Nanobody mutations against a putative pterin-4-alpha-carbinolamine dehydratase

A histidine sits on a helix of the target, a putative pterin-4-alpha-carbinolamine dehydratase from Ulvibacterium, amid hydrophobic side chains and glutamates. All structures and outcomes here are computed predictions, not measurements.

Target sequence: MEKLSERTITERLEKFERWQYKDGAIEANFTFKDFREAFSMMTHIAFECEAHNHHPDWTNVYNSLKIRLNTHDAGGVTEKDFQLAHSIEEIIL

Starting nanobody: QVQLQESGGGLVQAGGSLRLSCAASGSILFITRMDWDRQAPGKQRELVATINVLGHTKYADSVKGRFTISRDNAKNTVYLQMNSLKPEDTAVYYCNARIFLPGGKAGDYWGQGTQVTVSS

The two are predicted to dock like this:
């Protein structure tokens, strides 16, 4: 899987309003009602990550969840990152 | 093995109401998302409503204020309450869901569809 150009990443992100290209990854921040909702959502996303065999760098502080995706073996953002981002968006809404 | 079964479709006069149900059966670990889609003759299938594991919802603009999606997790069932029906709501309505099986495998499952016909 080859890394995408920044131009391609920017074009693809036009359909991902909550995501931005930052420091070699695509990144989104989500805010939930409380910790229970954030953690419950992380648990369900974790099953999606296993189904994709692709895992984020993510941080949860109380009701806030930051998700960063890139492909280490490619040295950047690939189609795998966008596929997982799409699945995450379908769950979170 | 996992099956989705829609029910509640039929013929109704404009201005009337219908309630669709879709039950998922089989060996299920959990369901992350449940949707209702519809397809009218000669048109592309469109998303009508979606509900996630937290109960958050989204609706197509054409049905906002008239349709309500809900789910009963204990029964693995999703509902679509359709009020103020219009002839343009005539379509086959499909239930679909993102389902995880025991063992952690995931899939997207679809029901066979239920016909909703709204007469003038």
């Amino acid at each position: 899987m080859e890394k995408l150009s920044e131009r391609t990443i920017t074009e693809r992100l036009e359909k991902f309003e909550r995501w931005q290209y930052k420091d070699g990854a695509i990144e989104a921040n989500f805010t939930f009602k409380d910790f229970r909702e954030a953690f419950s959502m992380m648990t369900h996303i974790a099953f999606e990550c296993e189904a994709h065999n692709h895992h984020p760098d993510w941080t949860n502080v109380y009701n806030s969840l930051k998700i960063r995706l890139n492909t280490h073996d490619a040295g950047g953002v690939t189609e795998k990152d966008f596929q997982l981002a799409h699945s995450i968006e379908e769950i979170i809404l | 093995q996992v099956q989705l079964q829609e029910s509640g479709g039929g013929l109704v006069q404009a201005g009337g109401s219908l309630r669709l149900s879709c039950a998922a059966s089989g060996s299920i670990l959990f369901i992350t998302r449940m949707d209702w889609d519809r397809q009218a003759p000669g048109k592309q299938r469109e998303l009508v409503a979606t509900i996630n594991v937290l109960g958050h919802t989204k609706y197509a603009d054409s049905v906002k204020g008239r349709f309500t999606i809900s789910r009963d997790n204990a029964k693995n069932t999703v509902y679509l309450q359709m009020n103020s029906l219009k002839p343009e709501d005539t379509a086959v309505y499909y239930c679909n869901a993102r389902i995880f099986l025991p063992g952690g495998k995931a899939g997207d499952y679809w029901g066979q569809g239920t016909q909703v016909t709204v007469s003038s």

Numbering is sequential along each chain, not by an antibody scheme. All mutations are in the nanobody, and target residues are marked as such. The starting design is the first lead.

Mutant 1. L54F/T57H/K58R/R98S changes Leu54, which rests on target Phe32, Glu37 and Met41; Thr57 and Lys58, both by target Leu93; and Arg98, salt-bridged to target Glu48. With these applied, predicted binding weakens sharply. No reliable pose emerges. Serine cannot keep the salt bridge, one plausible cause among several.

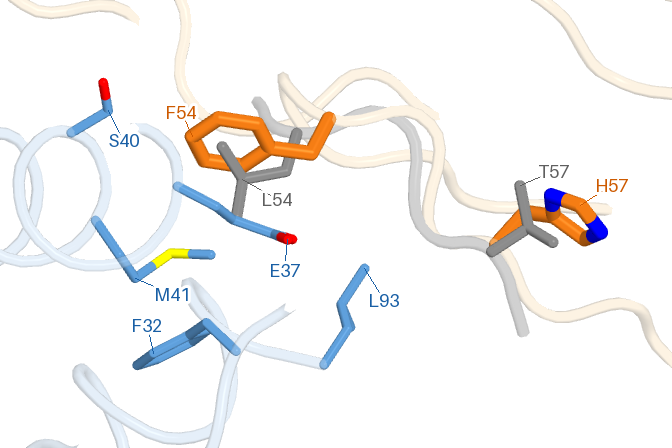
L54F and T57H near target Phe32, Glu37, Met41 and Leu93, with old side chains gray, new ones orange and target residues blue. These views use one predicted model apiece and draw its polar contacts as dashes; some don't hold up in repeat predictions, and the text doesn't count them.

Mutant 2. L29F/F30L/F100K/A106R alters Leu29, Phe30 and Phe100, all against target Phe47, and Ala106, which grazes target Ala51. It is predicted to bind far more loosely than the current lead. Its placement is uncertain; lysine may be a poor cover for the target's aromatic ring.

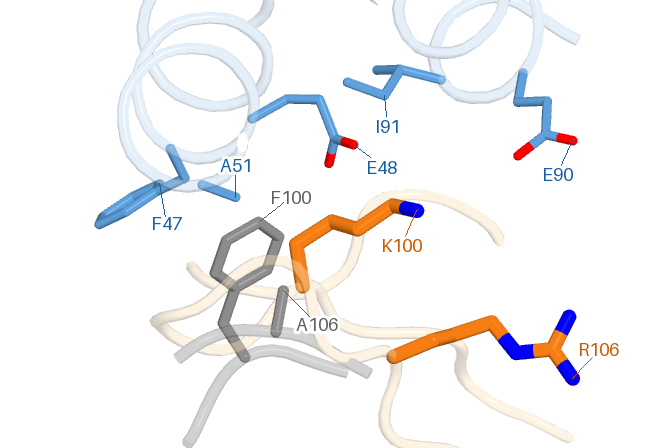
F100K and A106R near target Phe47, Glu48 and Ala51.

Mutant 3. F30L/V53P/H56R replaces Phe30, on target His44 and Phe47; Val53, on target His44; and His56, which skims target Glu37, Ile92 and Leu93. It performs better in the model and becomes the lead. Leu30 keeps both contacts, Pro53 adds target Ile91, and Arg56 lies against target Phe32 while hydrogen-bonding to the target's Ile92 backbone. Arginine's reach probably helps.

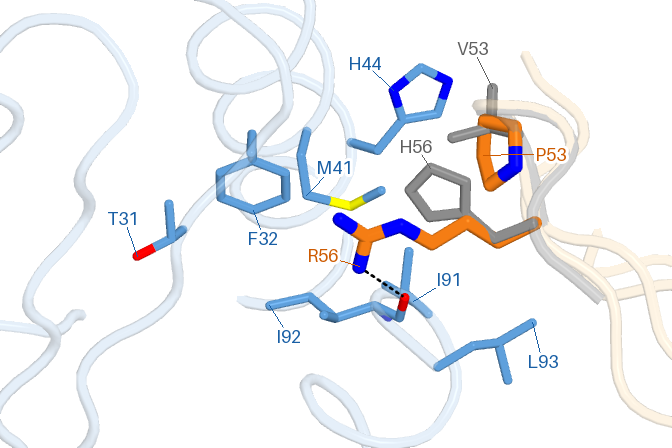
H56R and V53P near target Phe32, His44, Ile91 and Ile92.

Mutant 4. T32S/L54I/K58R/A106P changes Thr32, on target His44; Leu54, on target Phe32, Glu37 and Met41; Lys58, on target Leu93; and Ala106, just reaching target Ala51. The set outperforms the current lead in prediction and is carried forward. Ile54 keeps the same partners and Ser32 makes only light contact. Arg58 hydrogen-bonds to the target's Leu93 backbone and Pro106 settles on target Ala51, gains that may outweigh repulsion between Arg58 and target Arg18.

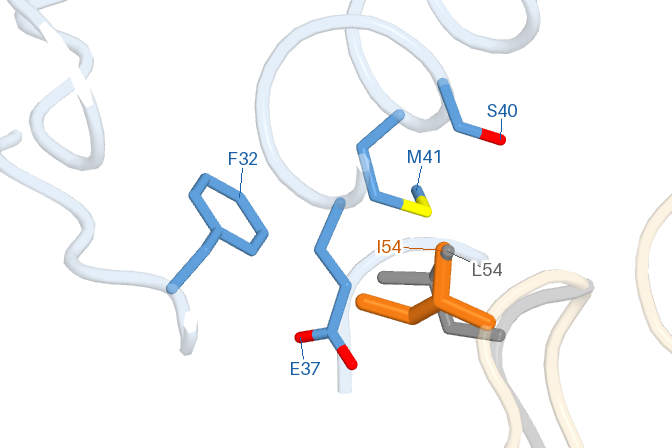
L54I near target Phe32, Glu37, Ser40 and Met41.

Mutant 5. G55N/F100L/P102A/D108N swaps Phe100, on target Phe47 and Glu48, and three residues without steady target contact. This looks like an improvement in predicted binding, and all four are kept. Leu100 holds only target Phe47, which Leu29 releases, while Ser32 now hydrogen-bonds to target His44 and packs against it and target Ile91. The benefit may come indirectly, from the loops reseating.

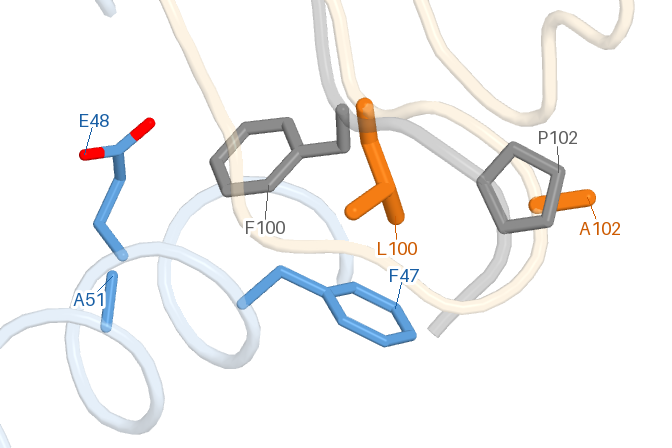
F100L and P102A near target Phe47, Glu48 and Ala51.

Mutant 6. S32T/I54L/R56H/R58K restores starting residues at Ser32, bonded to target His44; Ile54, on target Met41; Arg56, bonded to the target's Thr31 and Ile92 backbone; and Arg58, on target Leu93. Binding should weaken greatly. Thr32 loses its hydrogen bond, His56 loses both, and Pro53 leaves target Met41. These lost anchors likely matter, since Leu54 and Lys58 still pack as before.

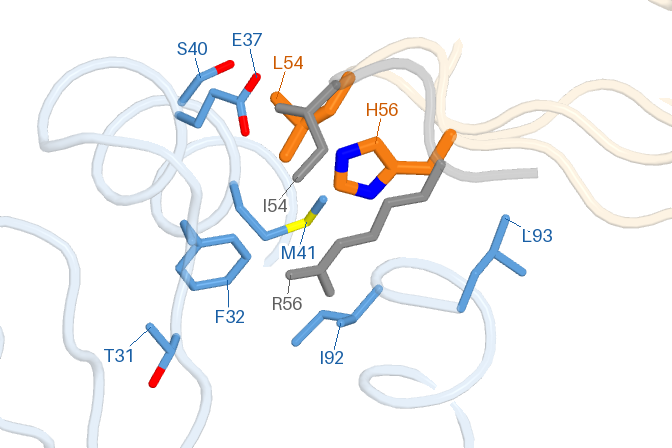
I54L and R56H near target Thr31, Phe32, Met41 and Ile92.

Mutant 7. S32D/R33S/N52K/L100I replaces Ser32, on target His44; Arg33, salt-bridged to target Glu90; Asn52, bonded to the target's Ile91 and Ile92 backbone; and Leu100, on target Phe47. Predicted binding is far looser than the current lead's. The model finds no dependable pose, perhaps because three polar anchors change together.

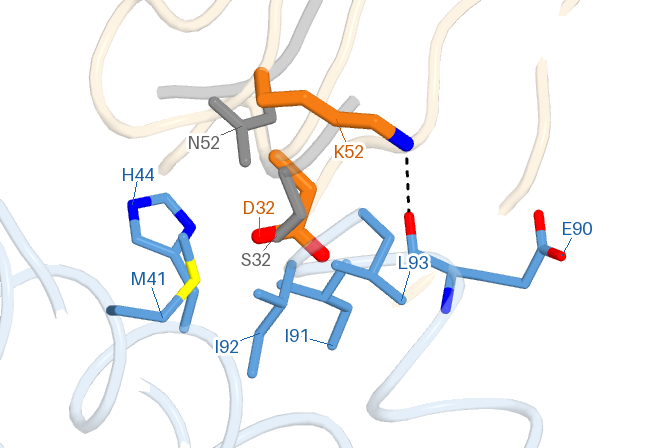
N52K and S32D near target His44, Glu90, Ile91 and Ile92.

Mutant 8. R33K/I51L/I54F changes Arg33, which grips both side chain and backbone of target Glu90; Ile51, grazing target Leu93; and Ile54, on target Phe32, Glu37 and Met41. It performs far worse in the model. Lys33 keeps the salt bridge but not the backbone bond. Phe54 trades target Phe32 for Ser40, and Arg56 loses target Phe32 and Ile92, suggesting that the bulky ring displaces CDR2.

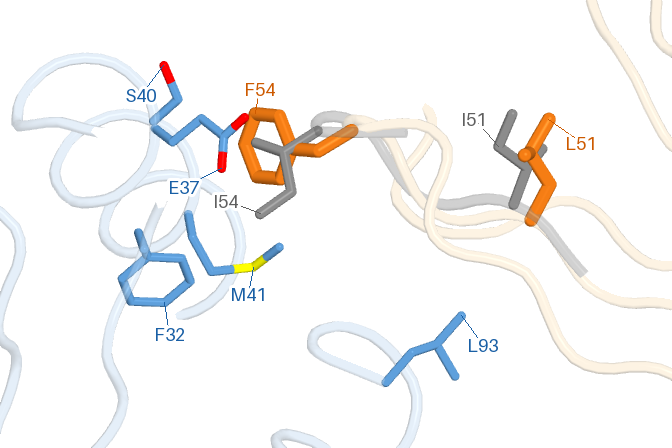
I54F and I51L near target Phe32, Ser40, Met41 and Leu93.

Mutant 9. S32L/R33Y/P106H replaces Ser32, on target His44 and Ile91; Arg33, paired with target Glu90; and Pro106, now on target Phe47 and Glu48. The set falls far below the current lead in predicted binding. No convincing complex forms. Leucine cannot supply serine's side-chain hydrogen bond, nor tyrosine the salt bridge, and either could matter.

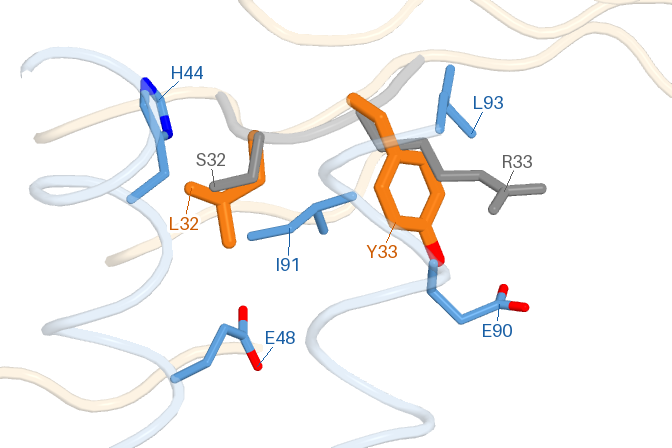
S32L and R33Y, laid onto the current lead's pose, near target His44, Glu90 and Ile91.

Mutant 10. L30Y/R33D/R56G/R58V alters Leu30, on target His44 and Phe47; Arg33, on target Glu90; and Arg56 and Arg58, both on target Leu93. This looks like a large step backward in predicted binding. The pose is unresolved. Aspartate would likely repel target Glu90, and glycine discards the side-chain contacts of Arg56.

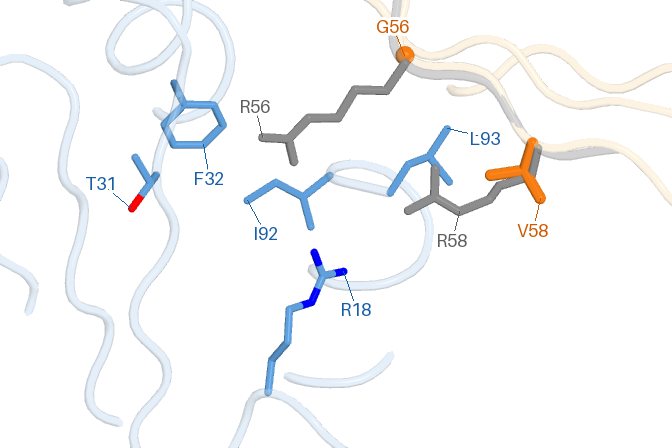
R56G and R58V, laid onto the current lead's pose, near target Arg18, Phe32, Ile92 and Leu93.

Mutant 11. S32D/I54T/R58N/R98K changes Ser32, on target His44; Ile54, on target Phe32, Glu37 and Met41; Arg58, on target Leu93; and Arg98, paired with target Glu48. Binding is expected to weaken severely. No trustworthy pose appears; making the side chain at 54 more polar and charging position 32 may both be costly.

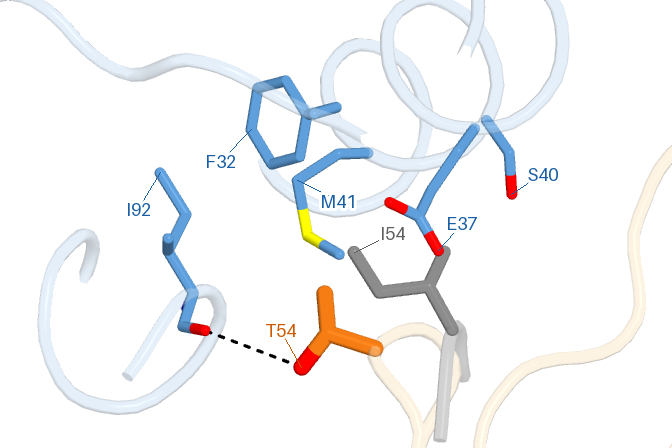
I54T near target Phe32, Glu37 and Met41.

Mutant 12. L30S/I51V/R56I replaces Leu30, on target His44 and Phe47; Ile51, brushing target Leu93; and Arg56, bonded to the target's Thr31 and Ile92 backbone. The prediction is much looser binding than the current lead's. The model cannot place it confidently, plausibly because serine offers little packing and isoleucine no side-chain hydrogen bonds.

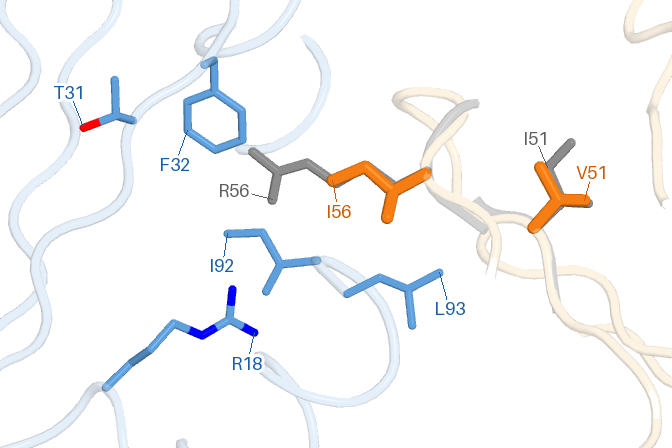
R56I and I51V, laid onto the current lead's pose, near target Thr31, Ile92 and Leu93.

Mutant 13. N52W/P53W/I54N/L100I changes Asn52, bonded to the target's Ile91 and Ile92 backbone; Pro53, on target Met41 and His44; Ile54, on target Phe32, Glu37 and Met41; and Leu100, on target Phe47. It performs worse in the model. Both tryptophans pack and find backbone hydrogen bonds, and Ile100 holds target Phe47, but Asn54 keeps only target Glu37. Ser32, Arg33 and Thr50 lose packing, so the added bulk may unseat neighbours.

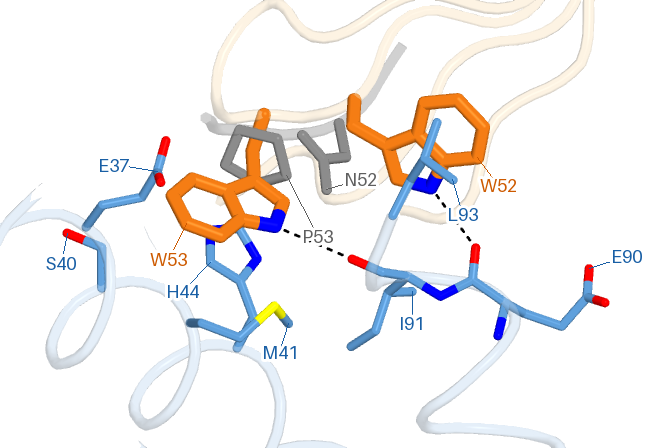
P53W and N52W near target Met41, His44, Glu90 and Ile91.

Mutant 14. S32Y/R33F/R56Y puts aromatics in place of Ser32, Arg33 and Arg56, hydrogen-bonded to target His44, Glu90 and Ile92 respectively. The set badly underperforms the current lead in prediction. It has no credible pose, and the rings probably cannot reproduce those bonds.

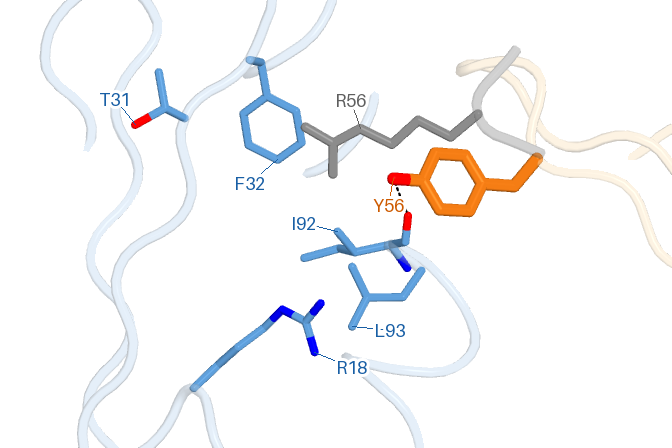
R56Y near target Thr31, Phe32, Ile92 and Leu93.

Mutant 15. P53V/I54L/R56H/K105G changes Pro53 and Ile54, both on target Met41; Arg56, bonded to the target backbone; and Lys105, on target Ala51. This looks like a step backward in predicted binding. Leu54 keeps its partners, but Val53 holds only target His44, His56 only target Leu93, and Gly105 nothing steadily. The thinner interface is the likely reason.

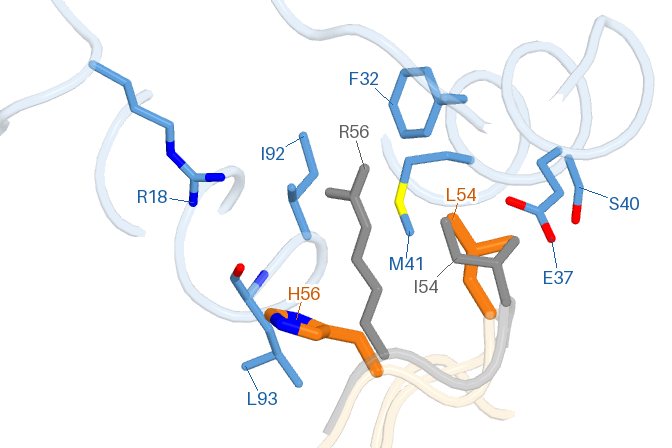
R56H and I54L near target Phe32, Met41, Ile92 and Leu93.

Mutant 16. R56N/R58K/L101T/K105N alters Arg56 and Arg58, both on target Leu93 and near target Arg18; Leu101, without steady contact; and Lys105, on target Ala51. Binding should weaken. Lys58 and Asn105 keep their packing, but Asn56 merely brushes target Ile92 and Leu93, and Ser32 and Pro53 each lose a contact. Easing the repulsion from target Arg18 apparently does not repay the lost backbone bonds.

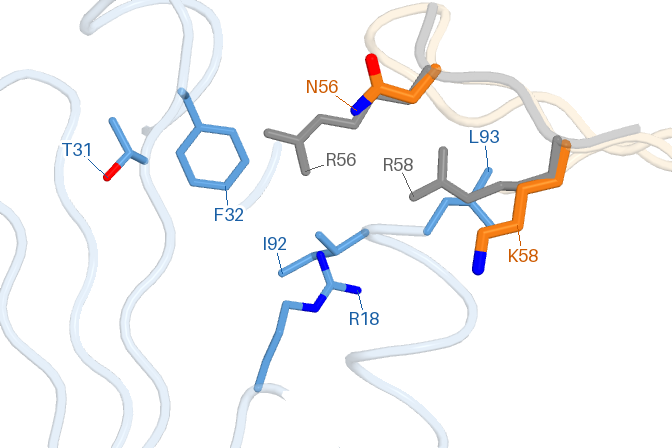
R56N and R58K near target Arg18, Thr31, Ile92 and Leu93.

The best design is mutant 5, which also carries the mutations of mutants 3 and 4. It has a confidently modelled interface and is predicted to bind far better than the start.

Final nanobody: QVQLQESGGGLVQAGGSLRLSCAASGSILLISRMDWDRQAPGKQRELVATINPINRTRYADSVKGRFTISRDNAKNTVYLQMNSLKPEDTAVYYCNARILLAGGKPGNYWGQGTQVTVSS

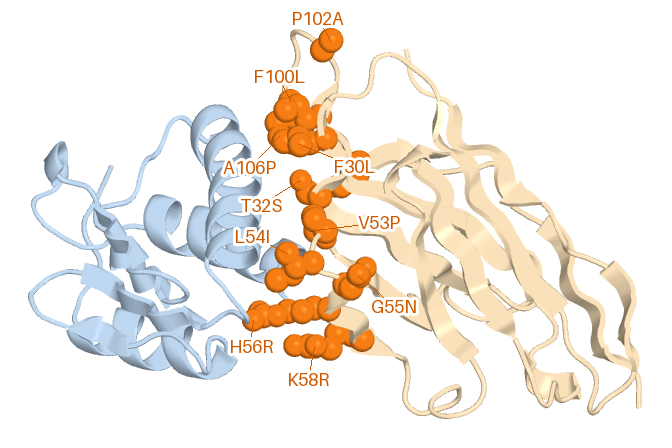
The whole final complex, with the target pale blue, the nanobody pale orange and side chains that differ from the start as orange spheres.

No mutation was tested alone, so single-position preferences are inferences. The predictions favor hydrogen bonds to the target's C-terminal backbone from nanobody Arg33, Asn52 and Arg56, with Thr50 and Arg58 covering target Leu93. They also favor salt bridges from Arg33 to target Glu90 and from Arg98 to target Glu48. Along the target helix they favor compact side chains: Ser32 bonding to target His44, Pro53 and Ile54 on target Met41, and Leu30, Leu100 and Pro106 around target Phe47.

They disfavor large or charged residues at nanobody position 32, aromatic or polar ones at 54, and replacing Arg33, Arg56 or Arg98. Every mutant that gives up one of those arginines fares worse in the model, even when lysine preserves the charge.